Scientist: The target is putative neurotoxin LTDF 15-01 from Dolomedes fimbriatus: MLQTLYISLFFGCTFLLLDTNAYTYIQPLNTESGFCEGPGFKVAVGEEGYSTDESCEKILCHHGSREVFGCGKVIPPSDPQCHMVRESGHHPDCCLQVRCT

The starting minibinder is: EIIKKFIIIFIIKKRLRRALRRSRRRRHGKNHGKRYIEITMKAPPMSAAFLRRMLRELRRFLEENGVNPKLLKIEQDDPNTLTIRAILEN

Folding the sequences together gives this model.
């Protein structure tokens, strides 16, 4: 019982923990308007915001640049009780995730 | 776990310094067009928080070496592979 539960929890947690593929980047921008703005985003300097396009990105606006955080890749699960889901909302909820029942 | 991740940052900084040194040698007789540095290495899966920390550390390191990249990106397309890309201008 306990050893079987441990093995099951380990595999379950491993699947959740393996969803760590992500990307982040920093990009210089002109912020003289007081904003980091472009296609699919407008964020005031010193604040954080989210993309309005399908990229599902979180944006931190700094003076003269932005930091962007994106979703990790999700490998389709082999377990038939697991499936891929994407919830509405902002990063990270809009990222593709593996959910098991 | 944390010690391994800081060692990875140290290794990346060494590789970046080496790549910058090679890039500067090429300038003496070559085109000064867009340059691209890419570092790929094996690494354990990393949290988004640690990738953010790594991004900021690497940006600071590049600035200390006189480099202001057009883009600095860190990604793990594969859970056992870490890729750093820097797009240099001029």
């Amino acid at each position: 019982m306990l050893q079987t539960l441990y093995i099951s929890l380990f595999f379950g947690c491993t699947f959740l923990l393996l969803d760590t593929n992500a990307y982040t980047y920093i990009q210089p921008l002109n912020t003289e308007s007081g904003f980091c703005e472009g296609p699919g985003f407008k964020v005031a300097v010193g604040e954080e915001g989210y993309s309005t396009d399908e990229s599902c990105e979180k944006i931190l606006c700094h003076h003269g640049s932005r930091e962007v955080f994106g979703c990790g890749k999700v490998i389709p699960p082999s377990d038939p009780q697991c499936h891929m889901v994407r919830e509405s909302g902002h990063h990270p909820d809009c990222c593709l995730q593996v959910r098991c029942t | 776990e944390i010690i391994k991740k800081f060692i990875i940052i140290f290794i990346i900084k060494k590789r970046l310094r080496r790549a910058l040194r090679r890039s500067r040698r090429r300038r003496h007789g070559k085109n000064h067009g867009k340059r691209y540095i890419e570092i790929t290495m094996k690494a354990p899966p990393m949290s988004a928080a640690f990738l953010r920390r790594m991004l900021r550390e690497l940006r600071r390191f590049l600035e200390e070496n006189g480099v202001n990249p057009k883009l600095l990106k860190i990604e793990q397309d594969d859970p056992n592979t870490l890729t750093i890309r820097a797009i240099l201008e001029n």

Colleague: Every structure and outcome here is inferred from a computed model of the complex, not measured.

Scientist: How does the binder substitution Leu55→Met affect binding?

Colleague: It probably underperforms the starting design by a wide margin. Leu55, on the binder's second helix, nestles against the target's Thr24, Tyr25, Ile26 and Glu67. With methionine, no reliable complex emerges. Both residues are hydrophobic, so the site may need leucine's compact, branched shape.

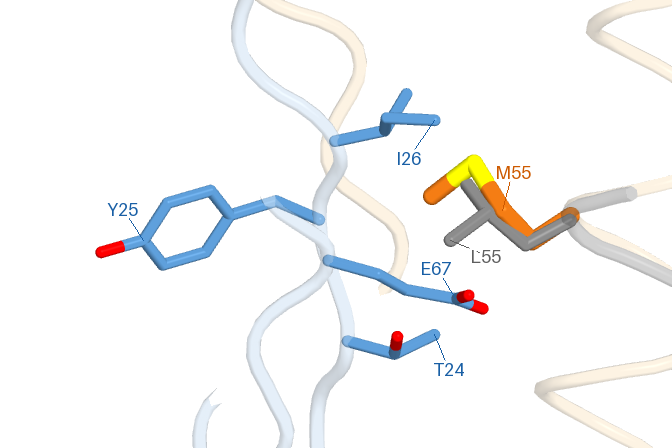
Leu55→Met beside the target's Thr24, Tyr25, Ile26 and Glu67, with the old side chain gray, the new one orange and target residues blue. Dashes in these pictures mark polar contacts in a single prediction; the discussion ignores those that don't recur across predictions.

Scientist: The best design so far remains our parent, then. Does Leu72→Phe gain or lose affinity against it?

Colleague: Neither; predicted affinity is conserved. On the binder's second strand, either residue makes a backbone hydrogen bond to the target's Ile26. Phenylalanine gives up leucine's packing there, while binder Leu71 picks up the target's Gln27. The parent stays.

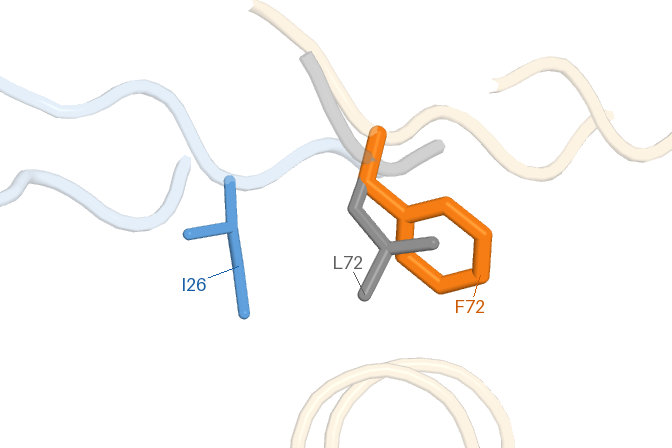
Leu72→Phe beside the target's Ile26.

Scientist: Is Arg52→Asp + Lys70→Arg an improvement or a regression?

Colleague: A large predicted regression, with no dependable binding arrangement. Helical Arg52 rests on the target's Phe69, despite the like charge of target Lys58 nearby, while strand residue Lys70 only grazes the target. Aspartate may be too short for that packing, or repelled by the target's Glu67, but the two substitutions cannot be separated.

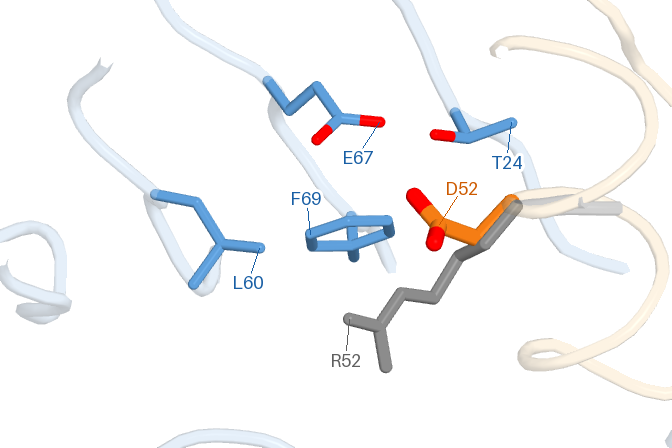
Arg52→Asp, with the variant laid onto the earlier design's pose, near the target's Thr24, Leu60, Glu67 and Phe69.

Scientist: Verdict on Lys73→Gln?

Colleague: Detrimental, by prediction. The binder's Lys73, on the second strand, lies against the target's Tyr23 and Tyr25. Glutamine keeps only Tyr25, and binder Asp77 stops packing against the target's own Lys73. The shorter side chain seems unable to cover both rings.

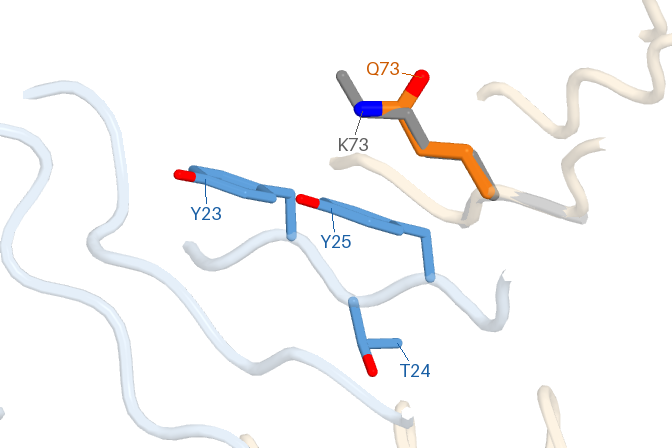
Lys73→Gln beside the target's Tyr23, Thr24 and Tyr25.

Scientist: Does Asn68→Phe + Lys70→Tyr outperform the parent?

Colleague: No, they are expected to perform alike. Loop residue Asn68 brushes the target's Pro28, and phenylalanine finds no lasting partner. Tyr70, like the lysine, only skims the surface. Binder Arg52 gains a salt bridge to target Glu67, without evident benefit, and we keep the parent.

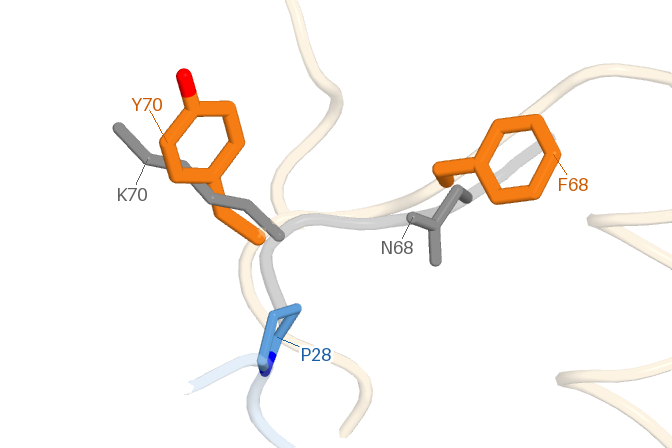
Asn68→Phe + Lys70→Tyr near the target's Pro28.

Scientist: Stronger or weaker with Asp78→Pro?

Colleague: Stronger in the model, so this becomes the parent. In the loop after the second strand, aspartate hardly reaches the target's Asn21, whereas proline settles against the target's Lys73 and Ile75. Binder Glu75 also gains a salt bridge to that lysine. The ring plausibly supplies nonpolar surface while stiffening the loop.

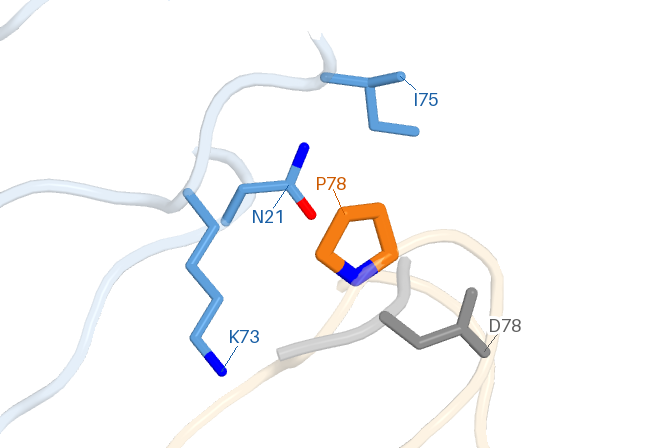
Asp78→Pro beside the target's Asn21, Lys73 and Ile75.

Scientist: How does Arg59→Tyr + Pro69→Ile compare?

Colleague: It probably outperforms the parent, and both substitutions carry forward. On the second helix, tyrosine leans on the target's Ile26, as arginine does. In the loop, isoleucine grazes target Pro28, as proline does. An aromatic ring may suit Ile26 better, but the contacts neither explain the gain nor show which substitution provides it.

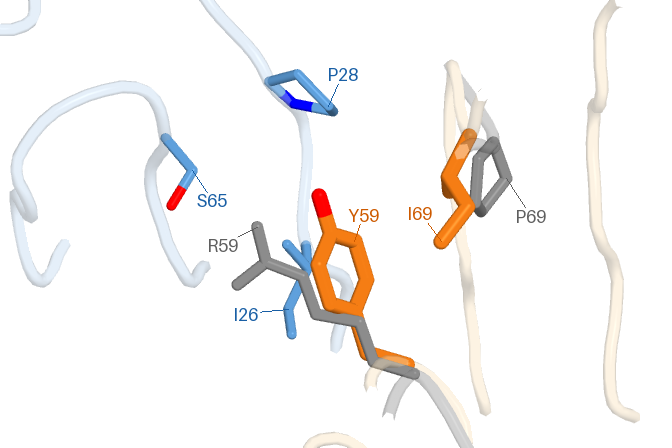
Arg59→Tyr + Pro69→Ile near the target's Ile26, Pro28 and Ser65.

Scientist: Is affinity gained or lost with Glu75→Leu + Gln76→His?

Colleague: Neither, as computed, so the parent stands. Both sit on the second strand. Leucine retains the packing on the target's Tyr23 but gives up the salt bridge to its Lys73. Histidine keeps the backbone bond to target Ala22 and adds a hydrogen bond to Asn21. These changes may cancel, or each may matter little.

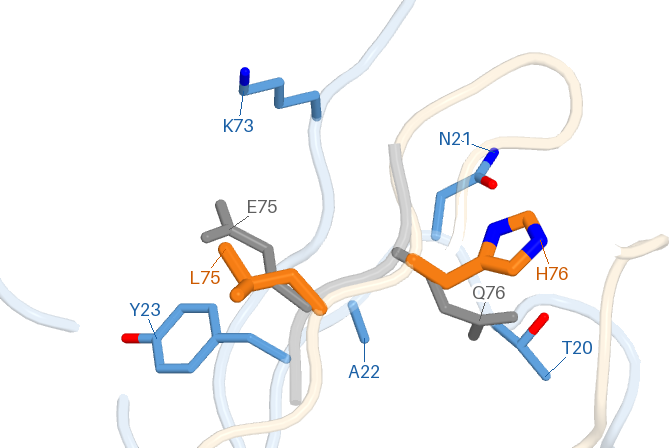
Glu75→Leu + Gln76→His near the target's Thr20, Asn21, Ala22, Tyr23 and Lys73.

Scientist: Improvement or regression for Lys70→Asn + Lys73→Val?

Colleague: A severe regression is predicted. Binder position 70 stays in glancing contact with the target's Gln27 and Pro28. Val73 holds the target's Tyr25 but loses Tyr23, just as glutamine does. That makes valine the likelier cause, though asparagine could contribute.

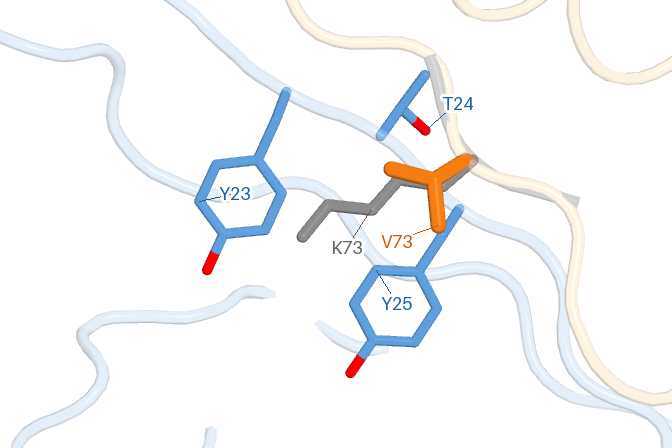
Lys73→Val beside the target's Tyr23, Thr24 and Tyr25.

Scientist: And the verdict on Glu1→Met?

Colleague: Neutral in the prediction, and not adopted. Neither residue makes lasting contact with the target from the binder's amino terminus.

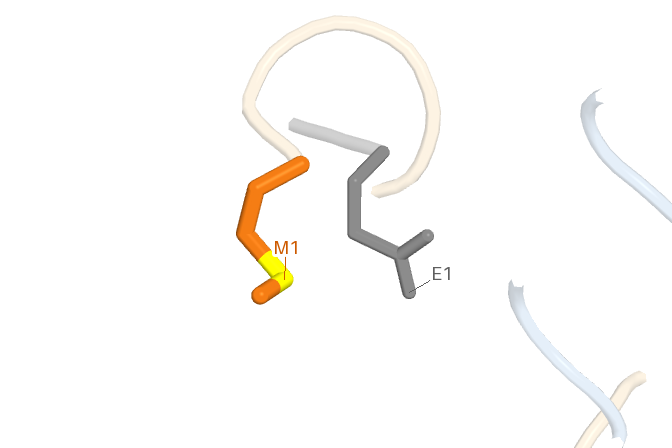
Glu1→Met, with the old binder laid onto the new pose and no target residue close enough to draw.

Scientist: Does Glu75→Val beat the parent?

Colleague: No, their modelled binding is similar, and the parent remains. Like leucine, valine stays against the target's Tyr23 and cannot form a salt bridge to its Lys73. With no second substitution to compensate this round, that bridge looks dispensable.

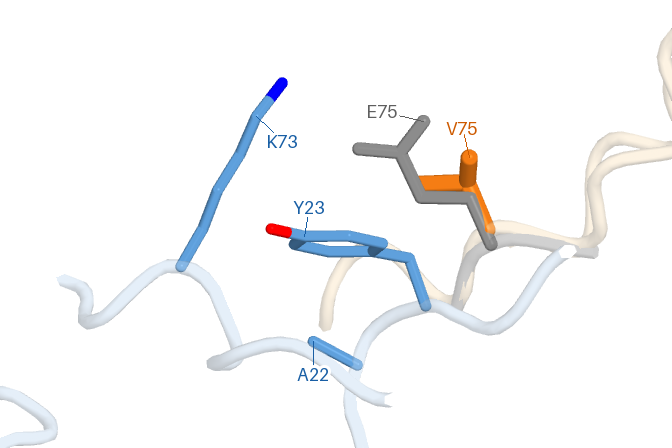
Glu75→Val near the target's Ala22, Tyr23 and Lys73.

Scientist: Is binding stronger or weaker with Gln76→Arg?

Colleague: It is predicted to be stronger, giving a new parent. Arginine preserves the backbone bond to the target's Ala22 and adds a salt bridge to its Asp19. A binder loop engages too: Pro45 rests against Asp19, and Met46 forms backbone hydrogen bonds with Asp19 and Thr20. The long, positive side chain may anchor this target loop, bringing the other contacts within reach.

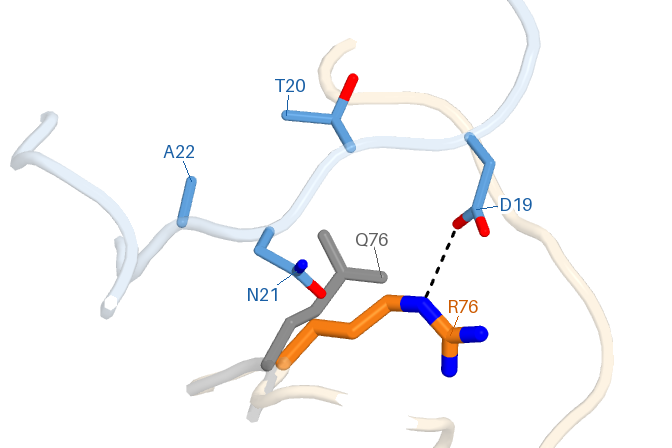
Gln76→Arg near the target's Asp19, Thr20, Asn21 and Ala22.

Scientist: What is the effect of Ile74→Pro?

Colleague: It probably falls far short of the parent. Ile74, in the middle of the second strand, pairs backbone to backbone with the target's Thr24, and with proline the model cannot place the binder reliably. Proline lacks an amide hydrogen and restricts the backbone, so it likely disrupts the strand pairing.

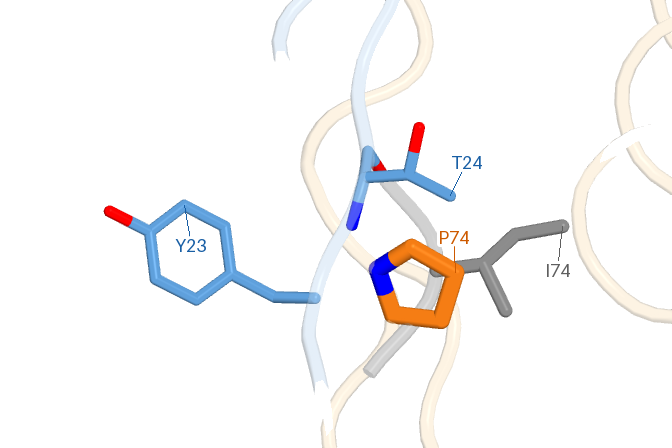
Ile74→Pro, with the variant laid onto the earlier design's pose, beside the target's Tyr23 and Thr24.

Scientist: Does Lys73→Trp gain or lose affinity?

Colleague: Expected affinity holds level, so lysine stays. Tryptophan covers both Tyr23 and Tyr25 of the target, and binder Arg76 adds a contact with target Asn21. Taken with glutamine and valine, this suggests that reaching both tyrosines matters more than carrying a charge.

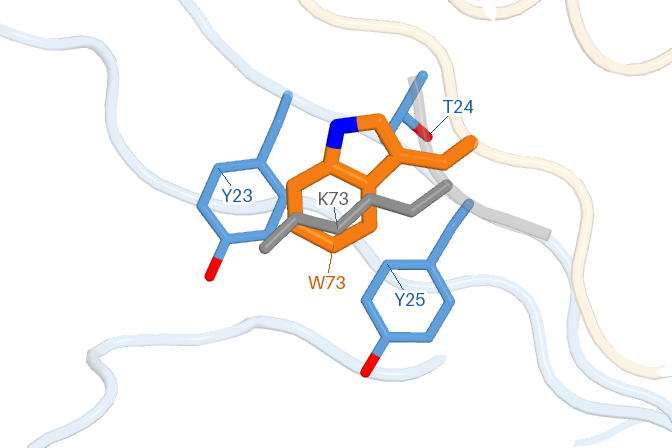
Lys73→Trp beside the target's Tyr23, Thr24 and Tyr25.

Scientist: Is Pro78→Ser a step forward or back?

Colleague: A step back, as modelled. Proline now contacts the target's Asn21, Lys73 and Ile75, while serine holds none of them. Binder Pro45, Met46 and Ala48 also lose contacts with target Asp19 and Thr20, and a new salt bridge from binder Arg52 to target Glu67 does not compensate. Proline appears to steady this whole end of the interface.

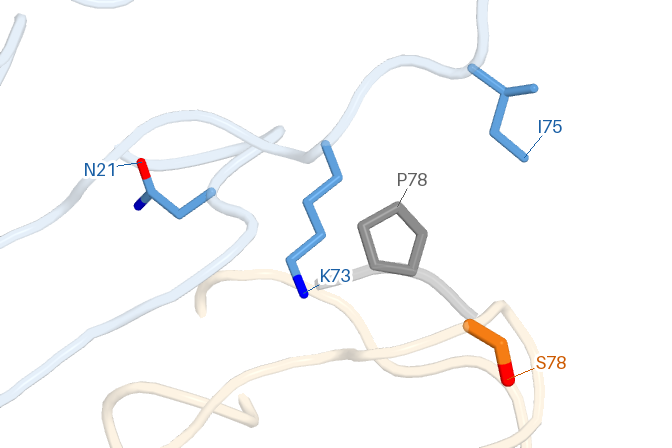
Pro78→Ser near the target's Asn21, Lys73 and Ile75.

Scientist: Your verdict on Leu51→Tyr + Leu71→Val?

Colleague: Predicted to be detrimental. Helical Leu51 lightly touches the target's Thr20, Ala22 and Thr24; tyrosine brushes only Thr20. On the strand, Val71 keeps leucine's partners, target Tyr25 and Gln27. Binder Arg52 and Leu72 gain contacts, but Pro45 and Met46 lose their hold on target Asp19 and Thr20. The bulky tyrosine may displace that loop, though neither substitution is tested alone.

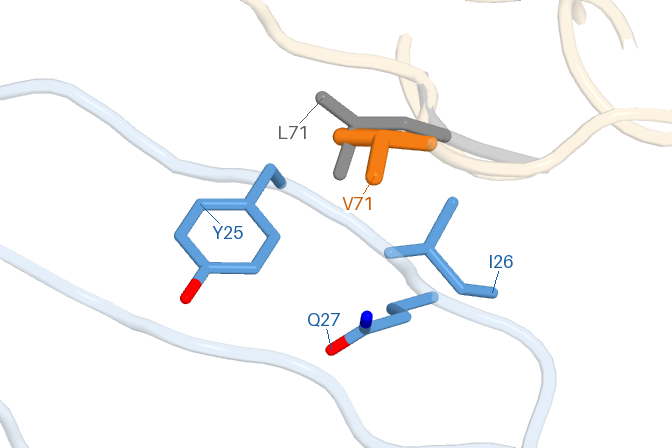
Leu71→Val beside the target's Tyr25, Ile26 and Gln27.

Scientist: Does Ser47→His outperform the parent?

Colleague: No, they are predicted to bind alike, so serine stays. From its binder loop, serine skims the target's Leu18 and Thr20. Histidine packs against Leu18 and pairs with its backbone, so the contacts leave the lack of gain unexplained.

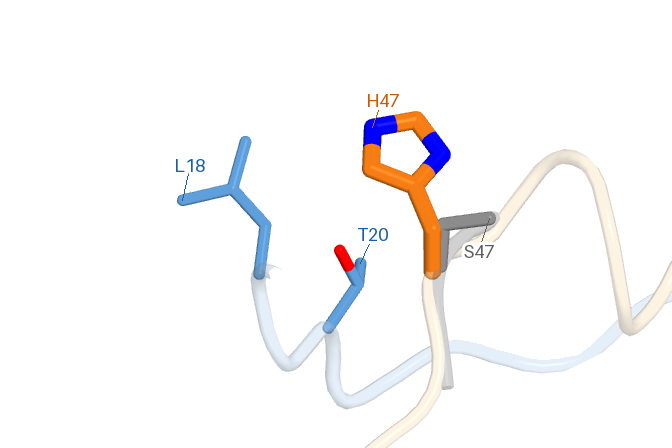
Ser47→His, with the old binder laid onto the new pose, near the target's Leu18 and Thr20.

Scientist: Which design comes out best overall?

Colleague: The one carrying Arg59→Tyr + Pro69→Ile + Gln76→Arg + Asp78→Pro, with a confidently modelled interface and far better predicted binding than the start. Its sequence is: EIIKKFIIIFIIKKRLRRALRRSRRRRHGKNHGKRYIEITMKAPPMSAAFLRRMLRELYRFLEENGVNIKLLKIERDPPNTLTIRAILEN

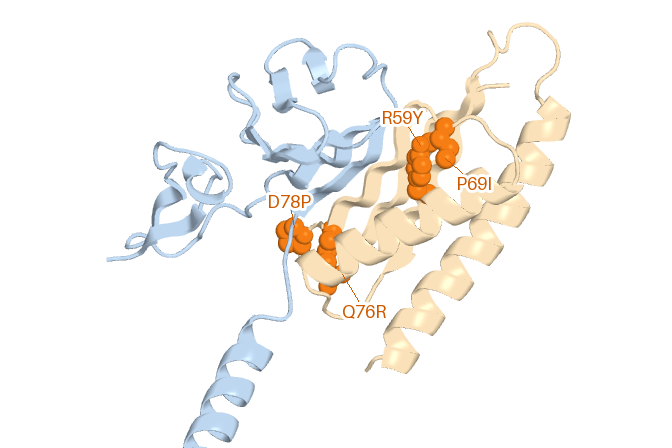
The whole final complex, with the target pale blue, the binder pale orange and side chains that differ from the start as orange spheres.

Scientist: So what does this target want from a binder?

Colleague: The predictions favor a strand whose positions 72, 74 and 76 pair with the backbone of the target's Ile26, Thr24 and Ala22. Binder position 73 should span the target's two tyrosines, as lysine or tryptophan does. Arginine at 76 suits the target's Asp19, and proline at 78 suits its Asn21, Lys73 and Ile75. On the binder's helix, they favor leucine at 55, with Arg52 against target Phe69 and Arg56 bridging to target Glu67, although neither arginine is tested alone. Tyr59 and Ile69 are supported only as a pair.

Binder positions 1, 47, 72 and 75 tolerate the side chains tried. The predictions argue against proline within the paired strand, methionine at 55, shorter side chains at 73, serine at 78, and changes that pull the binder's Pro45 and Met46 away from the target's Asp19 and Thr20.